Designing a small helical binder for a Brucella/Ochrobactrum protein

The target, a DUF2478 domain-containing protein from the Brucella/Ochrobactrum group: MKAAPILAAIHAAKDVPVDPLLAEIAARGKQDGLRVAGFFQHRGKDTEECCRDIEIEHIATGITQIISQPLGTGSRGCRLDPAALADVAGALLGELEAGAQLLILNRFGKGETEGHGFRSVIEAAYARQIPVLTVVRETYIDGWRDFAGPCGTLLAPNSESVTDWFNAVMAPPLRAAI

The starting binder, 64 residues long: SLELRLIEAEIRVAFLKRLLKVFPPDPKAYEKALRKYEKAVDRYERVERLVERSEGGGRRRRRR

Predicted structure:
Amino acid sequence: MKAAPILAAIHAAKDVPVDPLLAEIAARGKQDGLRVAGFFQHRGKDTEECCRDIEIEHIATGITQIISQPLGTGSRGCRLDPAALADVAGALLGELEAGAQLLILNRFGKGETEGHGFRSVIEAAYARQIPVLTVVRETYIDGWRDFAGPCGTLLAPNSESVTDWFNAVMAPPLRAAI
Amino acid sequence: SLELRLIEAEIRVAFLKRLLKVFPPDPKAYEKALRKYEKAVDRYERVERLVERSEGGGRRRRRR
């Protein structure tokens, strides 16, 4: 039994930056020799248009990928590309099967609360007992609690809280004093 | 695809099965988790049957 619940979400208000916390934990995992699966999300190129590309960076490889698509010529806004999302999800499932030891995802949001998005990747990680660190904003807190139940925990959006969780779930099992 | 839906349904069953092993002290939470698990099993079985139909086709019928 782990010293802490292995499903964790950083609970942060929508304007609180959390990306540095995710990057810190990914770097700690790599320094410790862990296989870290997941991705970071970056803002795409700034344009004077109303929509930016949504880009992810795979943590294990550093490879970047666009996961958004335009709505059409002259249209405002953009949306996620379902084919790109499926490719990312498949790659992550493969990394979990290959022996990833930590999964980092930048968001548990609308898609995940509704049974879509990267929810299956999180579920696969838990079924394999692989710790998961994600981020939940206030709007989706109830969806997170419904999803994770007794298996989950919420973390304050600061380095101490997230690092304490990482140390707890990645620590070796308590050894007998033998 | 239908194969992807089957994989996702299987993952959900595995997830909920493991979640049920963490016994909550709240009976309402346990019953809710059990209902989710039962629905996931039903969904997996439905998708599995769809996969079987798409792969197998009907029985071959002989005349006479």

The site on the target spans Leu93, a helical stretch from Arg119 to Ala127, the loop residue Gln129, and a patch formed by Asp146, Phe147, Pro150 and Cys151. The binder's first helix lies against it with Ile11, Arg12, Phe15, Arg18 and Leu19, while Lys32 and Lys36 on its second helix form salt bridges to the target's Asp146. All structures and binding outcomes here are computed, and none is measured in the laboratory. Each mutant is built from, and compared with, the current lead, the best design up to that point.

1. What does E45R, a charge reversal on the binder's second helix, do? Computed binding goes up, and this mutant becomes the current lead. Neither glutamate nor arginine keeps a steady contact with the target here, so the contacts do not explain the gain. An effect on the binder's own helices or its overall charge is possible.

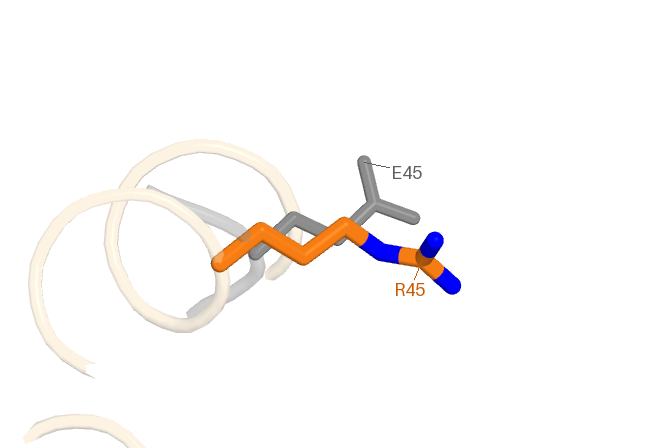
E45R, with no target residue near enough to draw; in the close-ups, old side chains are gray, new ones orange and target residues blue. Only one of the repeated predictions is pictured each time, with dashes for its possible hydrogen bonds; the text counts only contacts that most of the models share.

2. How does the binder take V22I+P24M, at the end of its first helix and in the following loop? Computed binding goes down sharply. Val22 only grazes the target's Tyr126 and Cys151, and Pro24 only grazes its Pro150, yet the mutant cannot be placed on the target with confidence. Losing a rigid proline may loosen the turn, or the larger isoleucine may crowd it; the two changes cannot be separated.

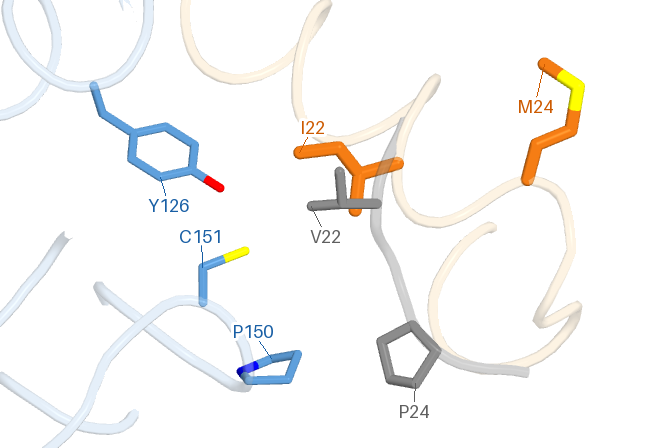
V22I+P24M, with the target's Tyr126, Pro150 and Cys151.

3. What follows from E31R, another reversal on the second helix? Computed binding goes up, and the current lead now carries both new arginines. Position 31 makes no lasting contact with the target before or after. Less negative charge beside the binder's Lys32 might ease the approach to the target's Asp146, but that is only an inference.

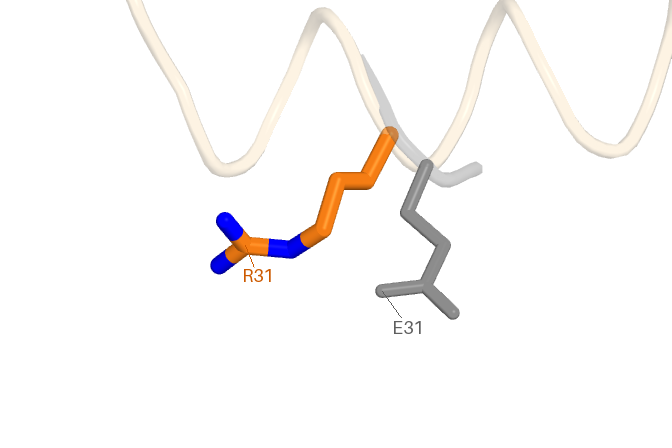
E31R, with no target residue close enough to be shown.

4. What happens with F15N, in the middle of the first helix? There is a large fall in computed binding. The binder's Phe15 rests against the target's Glu123, Tyr126 and Phe147, and with asparagine there the model finds no reliable bound arrangement. A small polar amide probably cannot replace the broad ring that fits among those side chains.

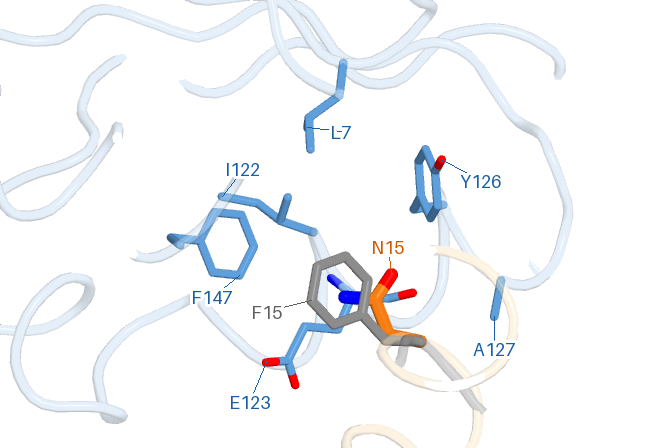
F15N laid onto the earlier design's pose, with the target's Leu7, Ile122, Glu123, Tyr126, Ala127 and Phe147.

5. And I11N+F15L, one helical turn apart? Computed binding goes far down, and the mutant's position on the target is uncertain. In the current lead, Ile11 nestles among the target's Leu93, Ser120, Glu123 and Ala124. Asparagine makes that spot polar, while leucine keeps position 15 hydrophobic but removes its ring. Either change, or both, could be responsible.

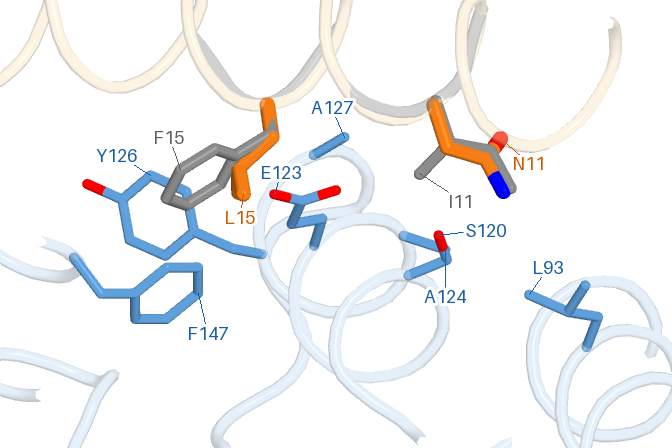
I11N+F15L laid onto the earlier design's pose, with target residues including Leu93, Ala124, Tyr126 and Phe147.

6. How does E8F fare, earlier on the first helix? Computed binding goes down. The binder's Glu8 just brushes the target's Ser120. Phenylalanine presses against that serine, but the binder's Ile11 loses its own contact with it. The ring seems to compete with its neighbor, and a small polar serine offers it little hydrophobic surface in return.

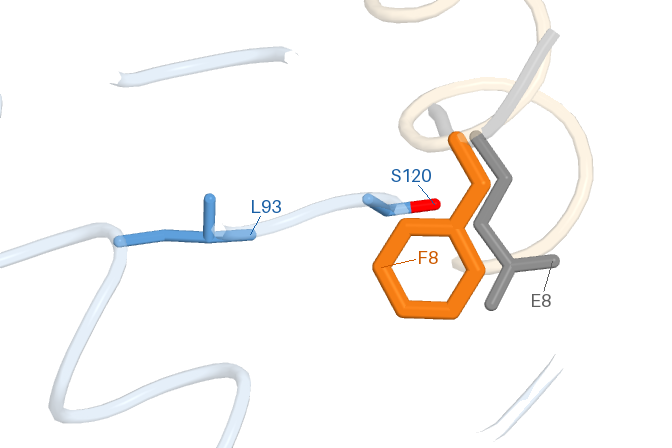
E8F, with the target's Leu93 and Ser120.

7. What comes of L19G, one turn beyond the binder's Phe15? Down goes computed binding. Leu19 sits against the target's Cys151, whereas glycine only skims Cys151 and Tyr126. Removing the side chain likely leaves a gap, and glycine also tends to destabilize helices.

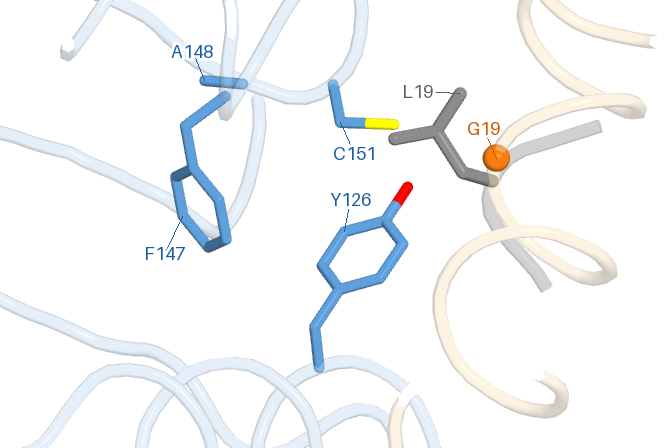
L19G, with the target's Tyr126, Phe147, Ala148 and Cys151.

8. Where does K17E+R18A take the design? Computed binding goes up, and both changes join the current lead. Position 17 has no steady hold on the target as either residue. The binder's Arg18 lies across the target's Tyr126, Ala127 and Gln129, while alanine meets only Tyr126, which the binder's Leu19 now reaches as well. The shorter side chain may let the helix settle against the tyrosine, though neither change is tested alone. This mutant also sheds positive charge, so more positive is not a general rule here.

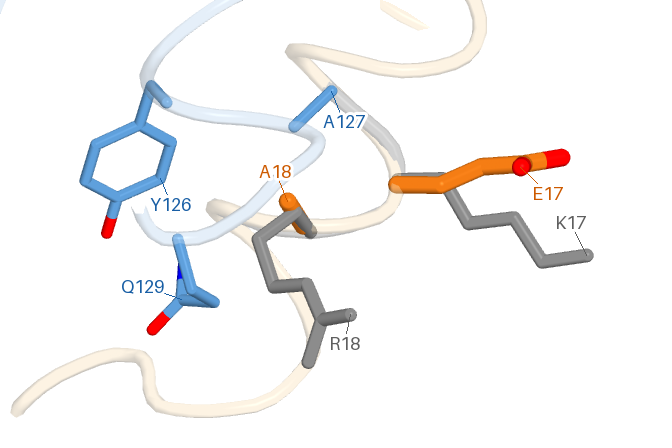
K17E+R18A, with the target's Tyr126, Ala127 and Gln129.

9. What about I11L+A29M, one change on each helix? The pair sends computed binding down. Leu11 keeps isoleucine's contacts with the target's Leu93, Ser120 and Ala124 but loses Glu123. The binder's Ala29 fits against the target's Pro150, which the longer methionine hardly reaches. Although the binder's Phe15 gains a contact with the target's Leu7, both changed positions seem to fit less closely, and the blame cannot be divided.

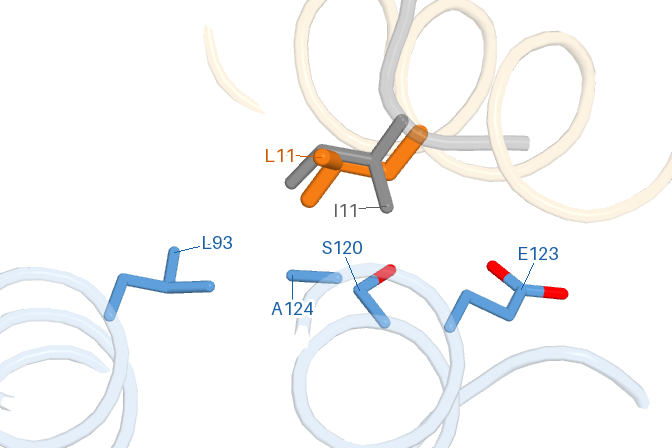
I11L, with the target's Leu93, Ser120, Glu123 and Ala124.

10. What does I11R do on its own? Computed binding goes down steeply. Of isoleucine's four partners on the target, arginine keeps only Leu93, and it makes no salt bridge with the nearby Glu123. The binder's Leu19 also loses the target's Tyr126. This hollow appears to suit a compact hydrophobic side chain, and a long charged one may shift the whole helix.

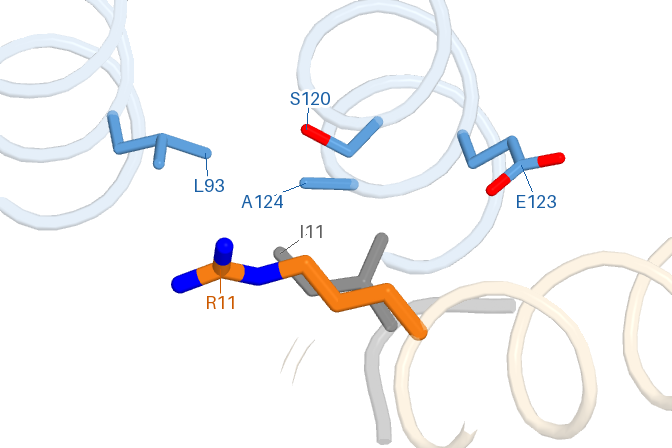
I11R, with the target's Leu93, Ser120, Glu123 and Ala124.

11. How does A29E+G57A play out? Computed binding goes down. Position 57, in the binder's tail, has no stable contact either way. Glu29 makes only slight contact with the target's Pro150, and the salt bridge from the binder's Lys32 to the target's Asp146 disappears. As with methionine, a longer side chain at 29 may fit poorly against the proline, but both mutants carry a second change.

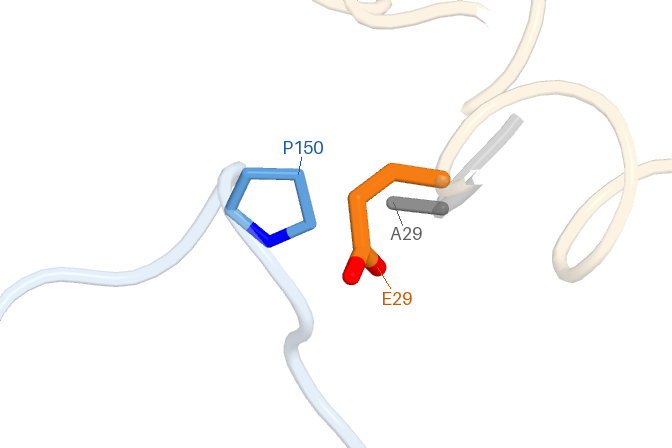
A29E, with the target's Pro150.

12. What is the effect of E8M+F15L? A large drop in computed binding follows, with no dependable placement of the binder. Methionine replaces the glutamate that brushes the target's Ser120, and leucine replaces the ring beside its Glu123, Tyr126 and Phe147. Both mutants containing F15L fall heavily, which points toward the lost ring without isolating it.

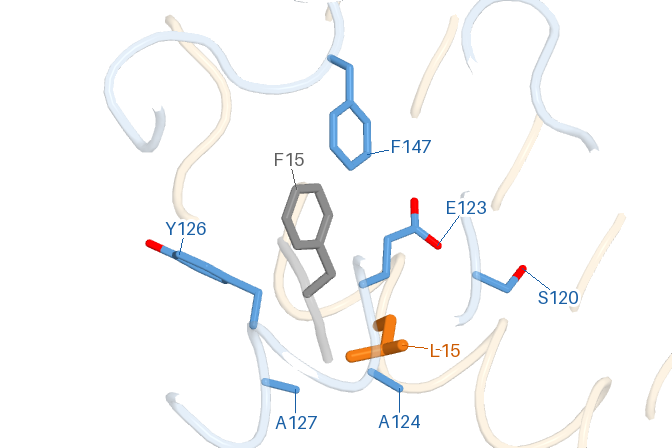
F15L, with the target's Ser120, Glu123, Ala124, Tyr126, Ala127 and Phe147.

13. What does R12E+F15Y bring? Computed binding stays about level, and the current lead is kept. The binder's Arg12 forms a salt bridge with the target's Glu123 but sits near its like-charged Arg119. Glu12 still touches Glu123, but trades the bridge and that repulsion for a like-charge pairing with Glu123 itself. Tyr15 keeps all of phenylalanine's contacts and adds a hydrogen bond to the backbone of the target's Phe147. The changes may offset each other, or each may matter little.

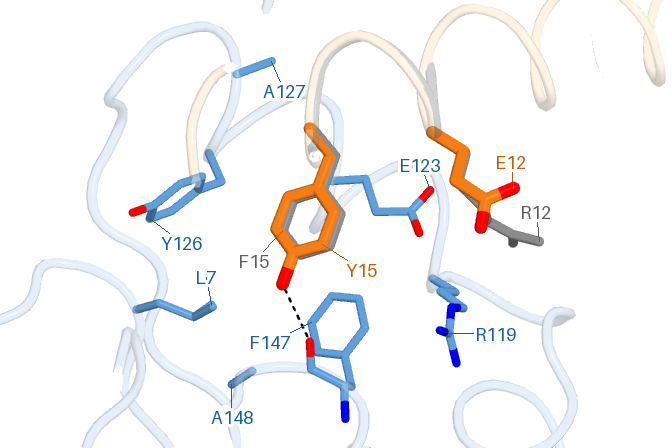
R12E+F15Y, with target residues including Arg119, Glu123, Tyr126 and Phe147.

14. How does the interface respond to A18L? Computed binding goes down a long way. Leucine touches the target's Ala127 as well as Tyr126, and the binder's Val22 gains the target's Pro150. However, the binder's Leu19, Phe23 and Ala29 lose their contacts with the target's Tyr126, Cys151 and Pro150, respectively. The branched side chain may prop the binder away from the surface, in a way that a flexible arginine does less and alanine avoids.

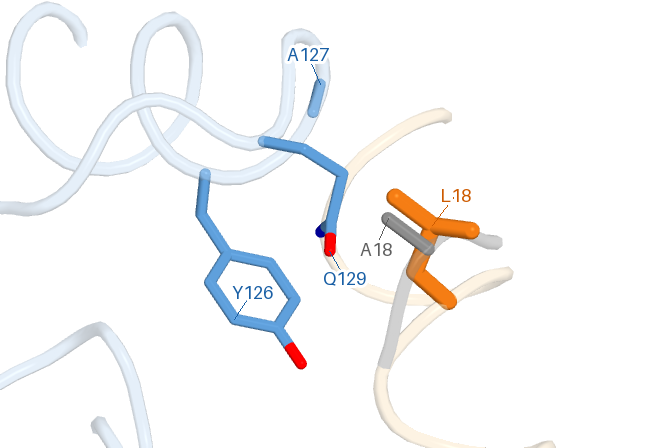
A18L, with the target's Tyr126, Ala127 and Gln129.

15. What happens with I11A+L19Q? Computed binding goes down heavily. Ala11 reaches only the target's Ser120. Gln19 still meets its Tyr126 and Cys151 and adds a hydrogen bond to the backbone of its Ala148, while the binder's Phe15 gains the target's Leu7. Meanwhile the binder's Phe23, Ala29 and Lys32 lose their links to the target's Cys151, Pro150 and Asp146. The new contacts apparently cannot repay these losses, though either change could be the cause.

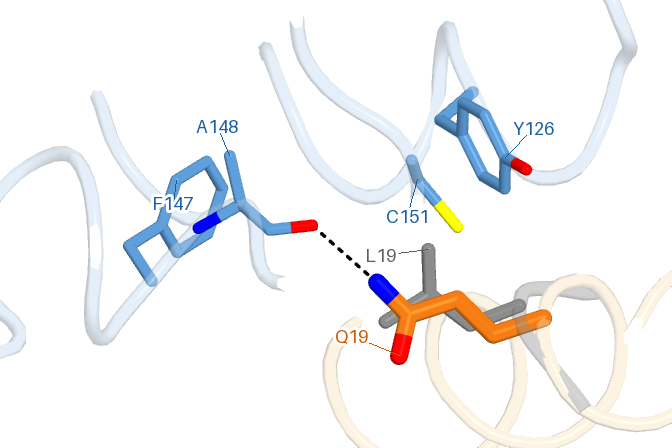
L19Q, with the target's Tyr126, Phe147, Ala148 and Cys151.

The best design overall is mutant 8, which differs from the start by K17E+R18A+E31R+E45R. Its computed binding is far above the starting binder's, and its interface is predicted with confidence.

Its sequence: SLELRLIEAEIRVAFLEALLKVFPPDPKAYRKALRKYEKAVDRYRRVERLVERSEGGGRRRRRR

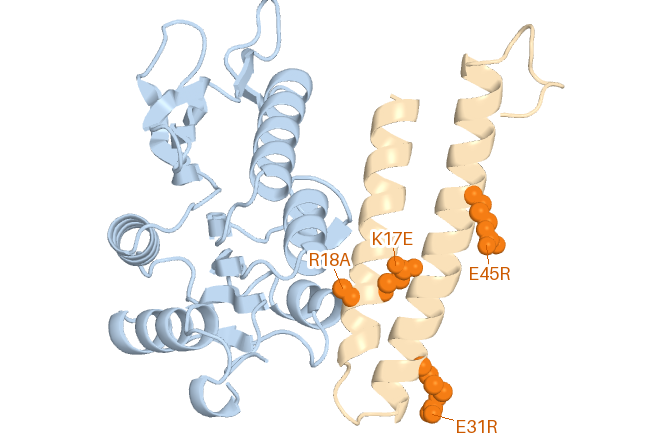
The final complex, with the target pale blue, the binder pale orange and the side chains that differ from the start as orange spheres.

What does this target want from a binder? The predictions favor a hydrophobic stripe along the first helix: isoleucine at 11 against the target's Leu93, Ser120, Glu123 and Ala124, an aromatic ring at 15 against its Glu123, Tyr126 and Phe147, and leucine at 19 against its Tyr126 and Cys151. Phenylalanine serves at 15, and tyrosine is tolerated alongside R12E. Small alanines appear to suit position 18, facing the target's Tyr126, and position 29, facing its Pro150.

The favored design also keeps the binder's Phe23 and Pro24 against the target's Pro150 loop, Arg12 paired with its Glu123, and Lys32 and Lys36 paired with its Asp146. Arginines at binder positions 31 and 45 raise computed binding without steady contact. The predictions argue against arginine at 11, losing the ring at 15, glycine at 19, phenylalanine at 8, leucine at 18, and changing Val22 and Pro24 together. In these models, an added contact is worth little when it costs the fit elsewhere.